The target was the antitoxin SocA-like Panacea domain-containing protein from Caldicellulosiruptor.

Target sequence: MTDVRIERLLGLISEISKYCTHTGNKVGKKLLQKIIYLLQRKGLNLGYNFSIHYYGPYSSQLEYDVYRLEIHGLVNVENNGYTHKITPAQNIVDNLKLAEVMEDKNRDLIKKLCSFSARDLELIATVDYIINQMRINKIDEENQKVVIEKVIKLKGNKYSEQQIMEAITFLKQQEFINGVDKIKKGKLQPLSK

Starting minibinder sequence: MTKRELLEIIEENIDPPPPGFWDPINAILARPGPVSPEDEAAFLEFLELYRELKREEERREAQ

The two are predicted to dock like this:
């Protein structure tokens, strides 16, 4: 674990907090997990390993790094009795050295992800995870019926088939998944258990 | 409460949801506007029962 990863994470939390404030999303512990997962999938790789949980991909390494940021006073984690809110410490925002991490394409993606509800982000991240597990296991990841079946098996009646199809469409439009990218799969980072 | 707040509370406190949990929640989300006072009260009552069940399970596991 390097200072670079923690520094990049802090910068990402700052940008995510900024855009989520505009959209009314609170940066909770699981919302951060989903956004960082999707950013890693798009090449902003911090080295976190994710596994699938009920509320989407989750990394204990990321959870620990947020804790490290909190105990060093770099982020605040507020608890109102029901939910947590993660925000960067005020003076740290003024001194962040993030230009190298925050290219326009990354900021545009963060802004777009922050426009979704936590429920929609959970579905998007879960569908992406399942499709990539299918690809790793040599199952035809373009078979939407199989994708839908696997999501429903994991989530029950939480989402409709139409909502799952909309998530697949979003992932294709944003180039998270692409039905012809088997040649480039060696550059995909496998997700841990 | 808003629908956004409802979903945030669920995510942080109800893991995993019991069978059938999403039927009433999806019904709430389908109605226009914020969560009605009746739906909010019913949900908060459920949440407290769920939290008590989880505390009871933790006590048994600690023994």
């Amino acid at each position: 674990m390097t200072d670079v990863r923690i520094e990049r994470l802090l910068g990402l939390i700052s940008e995510i907090s900024k855009y989520c404030t505009h959209t009314g999303n609170k940066v909770g512990k699981k919302l951060l997990q989903k956004i960082i997962y999707l950013l890693q999938r798009k090449g902003l790789n911090l080295g976190y390993n994710f596994s699938i949980h009920y509320y989407g991909p989750y990394s204990s390494q990321l959870e620990y790094d947020v804790y490290r940021l909190e105990i060093h006073g770099l982020v605040n984690v507020e608890n109102n009795g029901y939910t947590h809110k993660i925000t960067p410490a005020q003076n740290i925002v003024d001194n962040l050295k993030l230009a190298e991490v925050m290219e326009d394409k990354n900021r545009d993606l963060i802004k777009k992800l922050c426009s979704f509800s936590a429920r929609d982000l959970e579905l998007i991240a879960t569908v992406d995870y399942i499709i990539n597990q299918m690809r790793i296991n040599k199952i035809d990841e373009e078979n939407q019926k199989v994708v839908i079946e696997k999501v429903i098996k994991l989530k029950g009646n939480k989402y409709s088939e139409q909502q799952i199809m909309e998530a697949i469409t979003f992932l294709k439009q944003q180039e998270f998944i692409n039905g012809v990218d088997k040649i480039k799969k060696g550059k995909l980072q496998p997700l841990s258990k | 409460m808003t629908k956004r707040e409802l979903l945030e509370i669920i995510e942080e406190n109800i893991d995993p949801p019991p069978p059938g949990f999403w039927d009433p929640i999806n019904a709430i989300l389908a109605r226009p506007g914020p969560v009605s006072p009746e739906d909010e009260a019913a949900f908060l009552e459920f949440l407290e029962l769920y939290r008590e069940l989880k505390r009871e399970e933790e006590r048994r596991e600690a023994q």

Every structure and binding outcome described here was computed, with no experimental measurement behind it.

The first round made the substitution L29E, and predicted affinity showed no real departure from the starting design, which remained the baseline. In the binder's second helix, Leu29 had rested against target Arg119. Glutamate kept that packing and added a salt bridge, while binder Glu11 lost a backbone hydrogen bond to target Lys30. An exposed salt bridge often gains little, because both charges must give up contact with water.

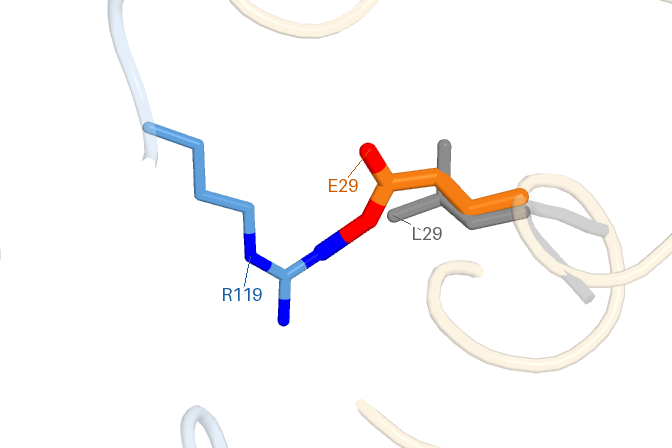
L29E beside target Arg119, with the old side chain in gray, the new one in orange and target residues in blue. Here and below, any dashes link polar atoms that lie close in one sampled model; the discussion ignores those that don't recur across predictions.

Round two combined E8N and I10L in the first helix with L47F in the third. Binding was predicted to be better, and all three entered the baseline. Binder Glu8 had packed against target Lys26, whereas Asn8 only grazed that area. Leu10 lacked the backbone hydrogen bond Ile10 had made to target Tyr55, and Phe47, like the leucine before it, lay against target Tyr82.

Elsewhere, binder Arg4 gained hydrogen bonds to the backbone of target Ser115 and Phe116, and binder Glu11 left target Lys30 and Lys34 and packed on Ala118. This suggested a shift in how the first helix sat, but no single substitution could be credited.

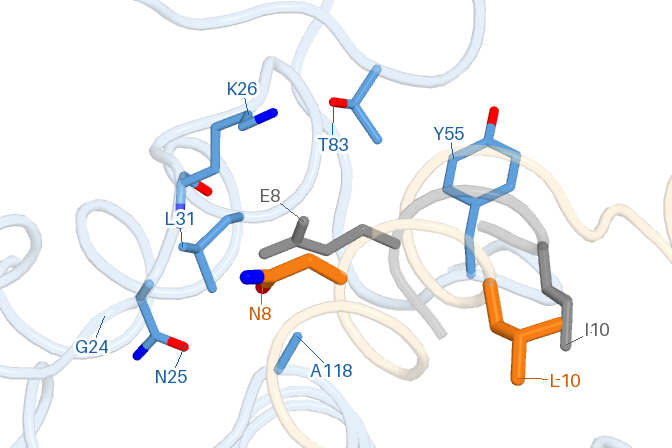
E8N and I10L, shown with target Gly24, Asn25, Lys26, Leu31, Tyr55, Thr83 and Ala118.

Swapping in D23N in round three left a binder that was computed to be about equally good, so Asp23 stayed. Both side chains hydrogen-bonded from the second helix to target Asn157. The negative charge therefore seemed dispensable, since a neutral amide of similar size could make the same connection.

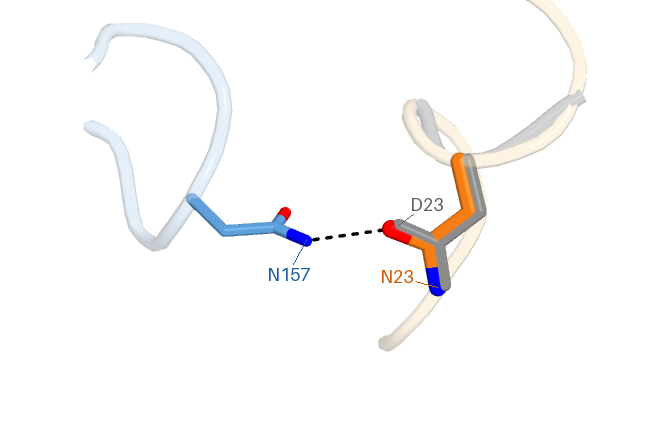
D23N next to target Asn157.

The binder bearing W22E, from round four, was predicted to engage the target far less tightly than the baseline and was discarded. Trp22, in the second helix, had hydrogen-bonded to target Tyr54 and packed against target Lys158. The variant had no reliable placement on the target, so its contacts could not be read. Glutamate might have looked like a partner for lysine, but it offers neither the indole's hydrogen-bond donor nor a broad face for the lysine's hydrocarbon chain to lie on.

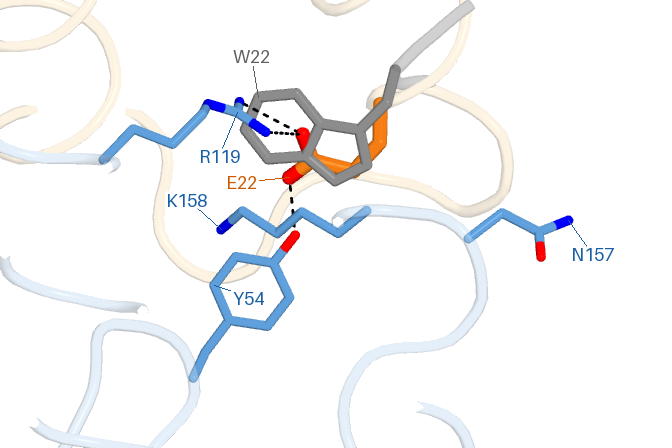
W22E among target Tyr54, Arg119, Asn157 and Lys158.

In round five, the calculations gave reason to expect that R4N made binding much weaker, and Arg4 was retained. From the first helix, the arginine had hydrogen-bonded to target Asn25 and to the backbone of target Thr23, Ser115 and Phe116. Asparagine kept only the bond to Asn25. Arginine is long and ends in a group rich in hydrogen-bond donors, which probably let it tie together stretches of backbone that the short amide could not reach.

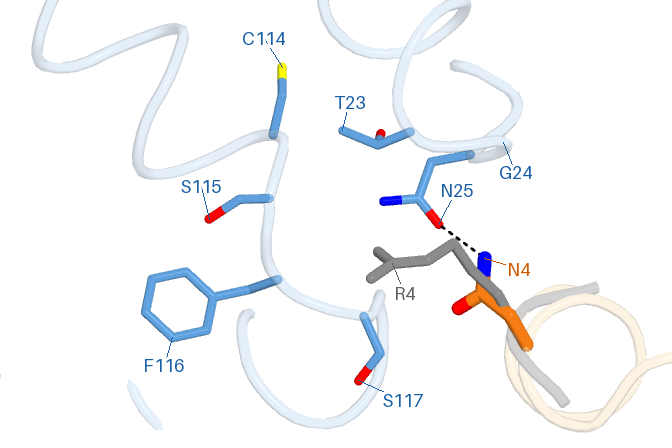
R4N with target Thr23, Gly24, Asn25 and the stretch from Cys114 to Ser117.

With D15E included in round six, the binder was expected to underperform the baseline by a wide margin, and the substitution was dropped. Asp15, in the loop after the first helix, had packed against target Tyr55. Glutamate did so too and even added a salt bridge to target Lys30, so the contacts did not explain the loss. One possibility is that the shorter aspartate better supported the loop's shape.

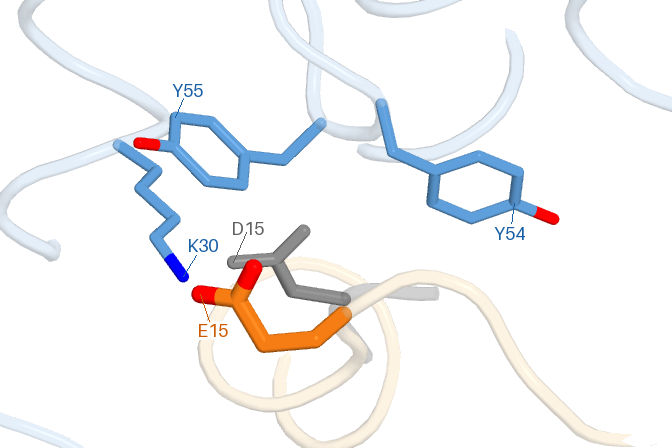
D15E near target Lys30, Tyr54 and Tyr55.

Round seven tried N26G, and predicted affinity declined steeply, leaving the baseline as it was. Asn26 had hydrogen-bonded from the second helix to target Arg119, whereas glycine made no lasting contact with the target. Binder Trp22 gained packing on target Tyr54, evidently without making up the difference. Losing the amide was a likely cause, and glycine's flexibility may also have loosened the helix.

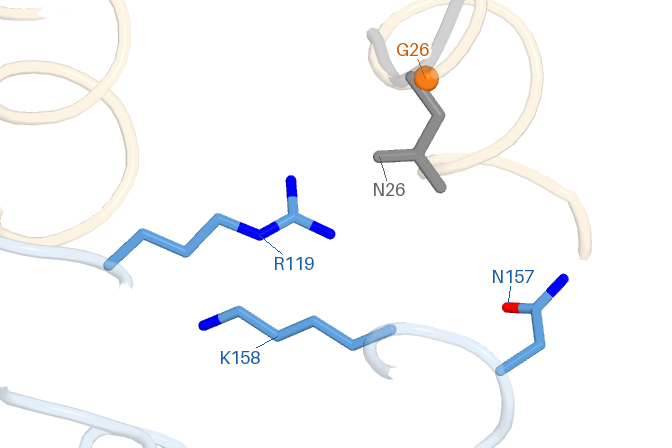
N26G facing target Arg119, Asn157 and Lys158.

When L44I was made in round eight, modelled binding was comparable to the baseline, which kept its leucine. Leu44, in the third helix, had packed against target Tyr82, but isoleucine, which branches closer to the backbone, only brushed it. Meanwhile binder Glu48 gained a hydrogen bond to that tyrosine and binder Arg51 packed against it. These neighbors may have compensated for the looser fit.

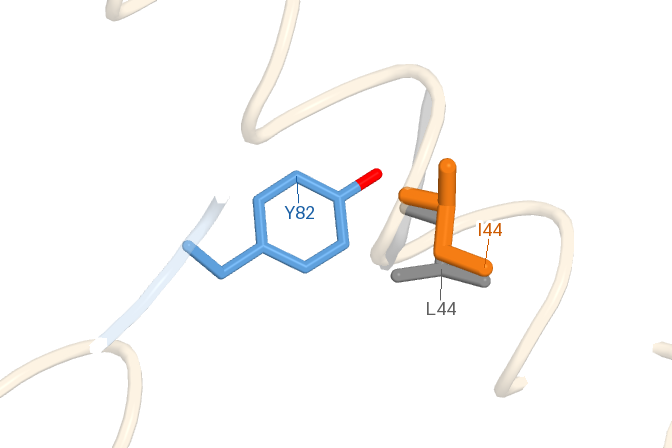
L44I beside target Tyr82.

Swapping in E48A in round nine gave a binder of much the same predicted strength, and it was not carried forward. In the baseline, Glu48 of the third helix had made only glancing contact with target Tyr82, and alanine had no consistent contact. The position appeared to lie at the edge of the interface, where there was little to lose.

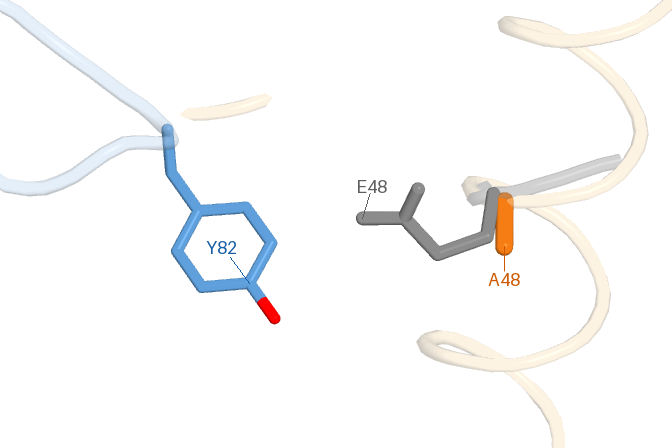
E48A near target Tyr82.

In round ten, the binder bearing I14L was computed to engage the target less tightly than the baseline, so Ile14 remained. Either residue packed from the loop against target Tyr54. With leucine, however, binder Asp15 lost its packing on target Tyr55 and binder Leu44 lost its packing on target Tyr82, although binder Trp22 gained contact with target Arg119. The two isomers are similarly hydrophobic, so the difference plausibly came from branching and its effect on surrounding residues.

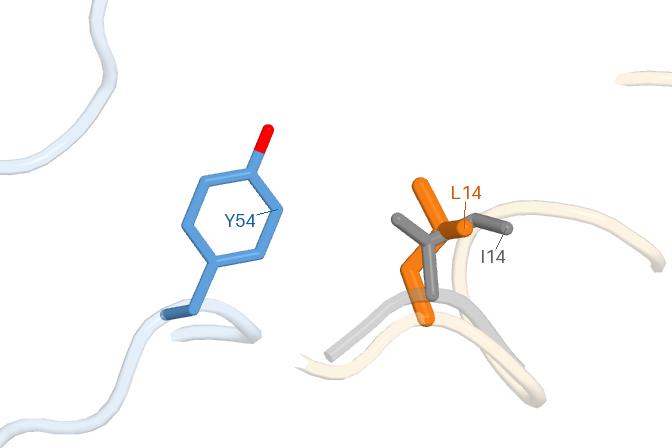
I14L against target Tyr54.

Round eleven brought L7N, which was expected to make binding stronger and joined the baseline. Asparagine packed from the first helix against target Arg119, as leucine had. The new contacts arose in the second helix, where binder Asn26 gained a hydrogen bond to the backbone of target Asn157 and binder Leu29 packed on Arg119. A more polar neighbor may have suited the charged arginine and allowed that helix to settle closer.

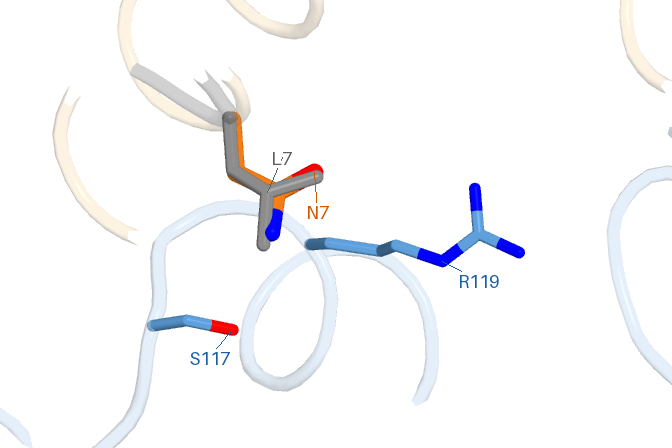
L7N with target Ser117 and Arg119.

With P16L included in round twelve, the binder was predicted to outbind the baseline and replaced it. Both proline and leucine packed from the loop against target Tyr54, so the contacts alone did not account for the gain. Leucine may have covered the aromatic ring more fully, or removing proline's backbone constraint may have let the loop fit better.

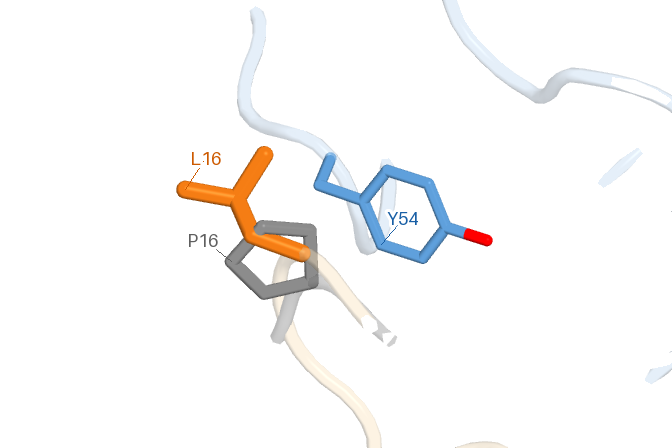
P16L against target Tyr54.

Round thirteen tested E11R, which brought a large decline in predicted affinity and was set aside. In the first helix, Glu11 had packed against target Ala118, Arg119 and Glu122 and formed a salt bridge with target Lys158. Its closeness to the similarly charged Glu122 could have made a charge reversal seem attractive, yet the variant could not be docked with confidence. Arginine would forfeit the salt bridge and bring a bulkier, positive group near Arg119 and Lys158, which probably outweighed any relief.

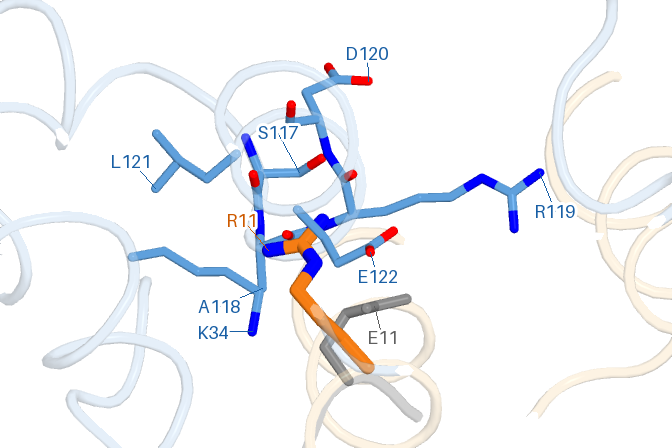
E11R laid onto the earlier design's pose, with target Lys34 and the stretch from Ser117 to Glu122.

When N26D was made in round fourteen, binding was predicted to be far poorer, and Asn26 was kept. By then the asparagine hydrogen-bonded to target Arg119 and to the backbone of target Asn157 and Lys158. No dependable bound arrangement emerged for the variant. Aspartate has nearly the same shape, but its side chain cannot donate a hydrogen bond and would repel backbone carbonyl oxygens. Together with the glycine result, this suggested that the site needed the amide itself.

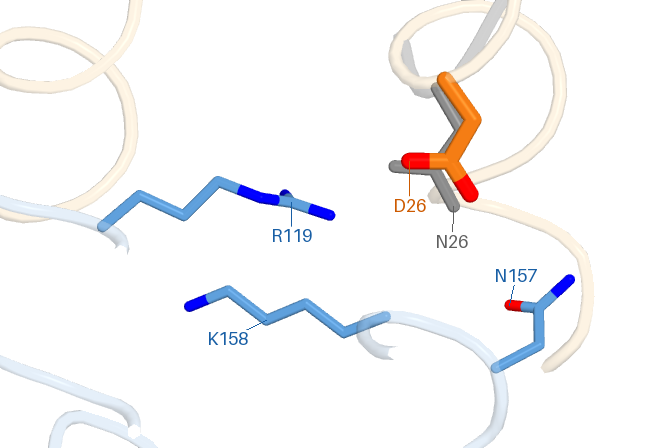
N26D laid onto the earlier design's pose, with target Arg119, Asn157 and Lys158.

Swapping in N8Y in round fifteen left predicted binding about as good as before, and Asn8 stayed. The asparagine had only skimmed the target from the first helix. Tyrosine packed against target Lys26, Gly28 and Thr83 and hydrogen-bonded to the backbone of target His84, while binder Ile9 lost its packing on Thr83. The larger side chain may have partly displaced a neighbor, so that its added contacts brought no net benefit.

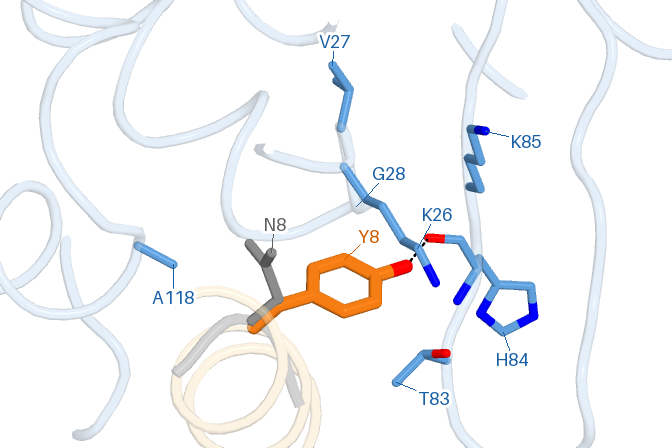
N8Y among target Lys26, Val27, Gly28, Thr83, His84, Lys85 and Ala118.

The best design overall was the one from round twelve, carrying L7N, E8N, I10L, P16L and L47F. It was predicted to bind far better than the starting design, with a confidently modelled interface.

Final sequence: MTKRELNNILEENIDLPPPGFWDPINAILARPGPVSPEDEAAFLEFFELYRELKREEERREAQ

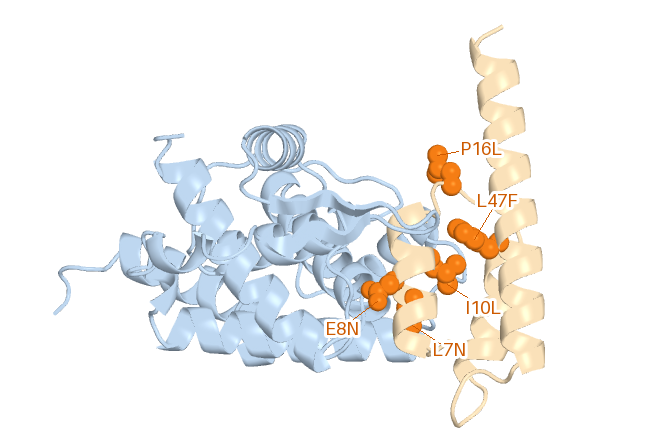
The whole final complex, with the target in pale blue, the binder in pale orange and side chains that differ from the start as orange spheres.

For this target, the predictions favored a set of well-matched anchors on the binder. Position 4 called for a long hydrogen-bond donor, arginine, to reach the target backbone at Thr23, Ser115 and Phe116. Around target Arg119 and Lys158, they favored an acid at position 11, tryptophan at 22 and the amide of asparagine at 26, with asparagine preferred to leucine at 7. Along target Tyr54 and Tyr55, the binder's loop did best with isoleucine at 14, the short aspartate at 15 and leucine at 16. Hydrophobic side chains at binder positions 9, 44 and 47 covered target Tyr82, and binder Glu12 hydrogen-bonded to the target backbone from Lys29 to Leu31, although positions 9 and 12 were never varied.

Binder positions 8, 23, 29, 44 and 48 each tolerated a substitution with little predicted effect. The changes to avoid were shortening Arg4, reversing the charge of Glu11, replacing Trp22 with an acid, removing the amide of Asn26, lengthening Asp15 and altering the branching of Ile14. The predictions favored preserving shape and hydrogen-bonding roles at these positions over adding charge pairs that merely looked promising.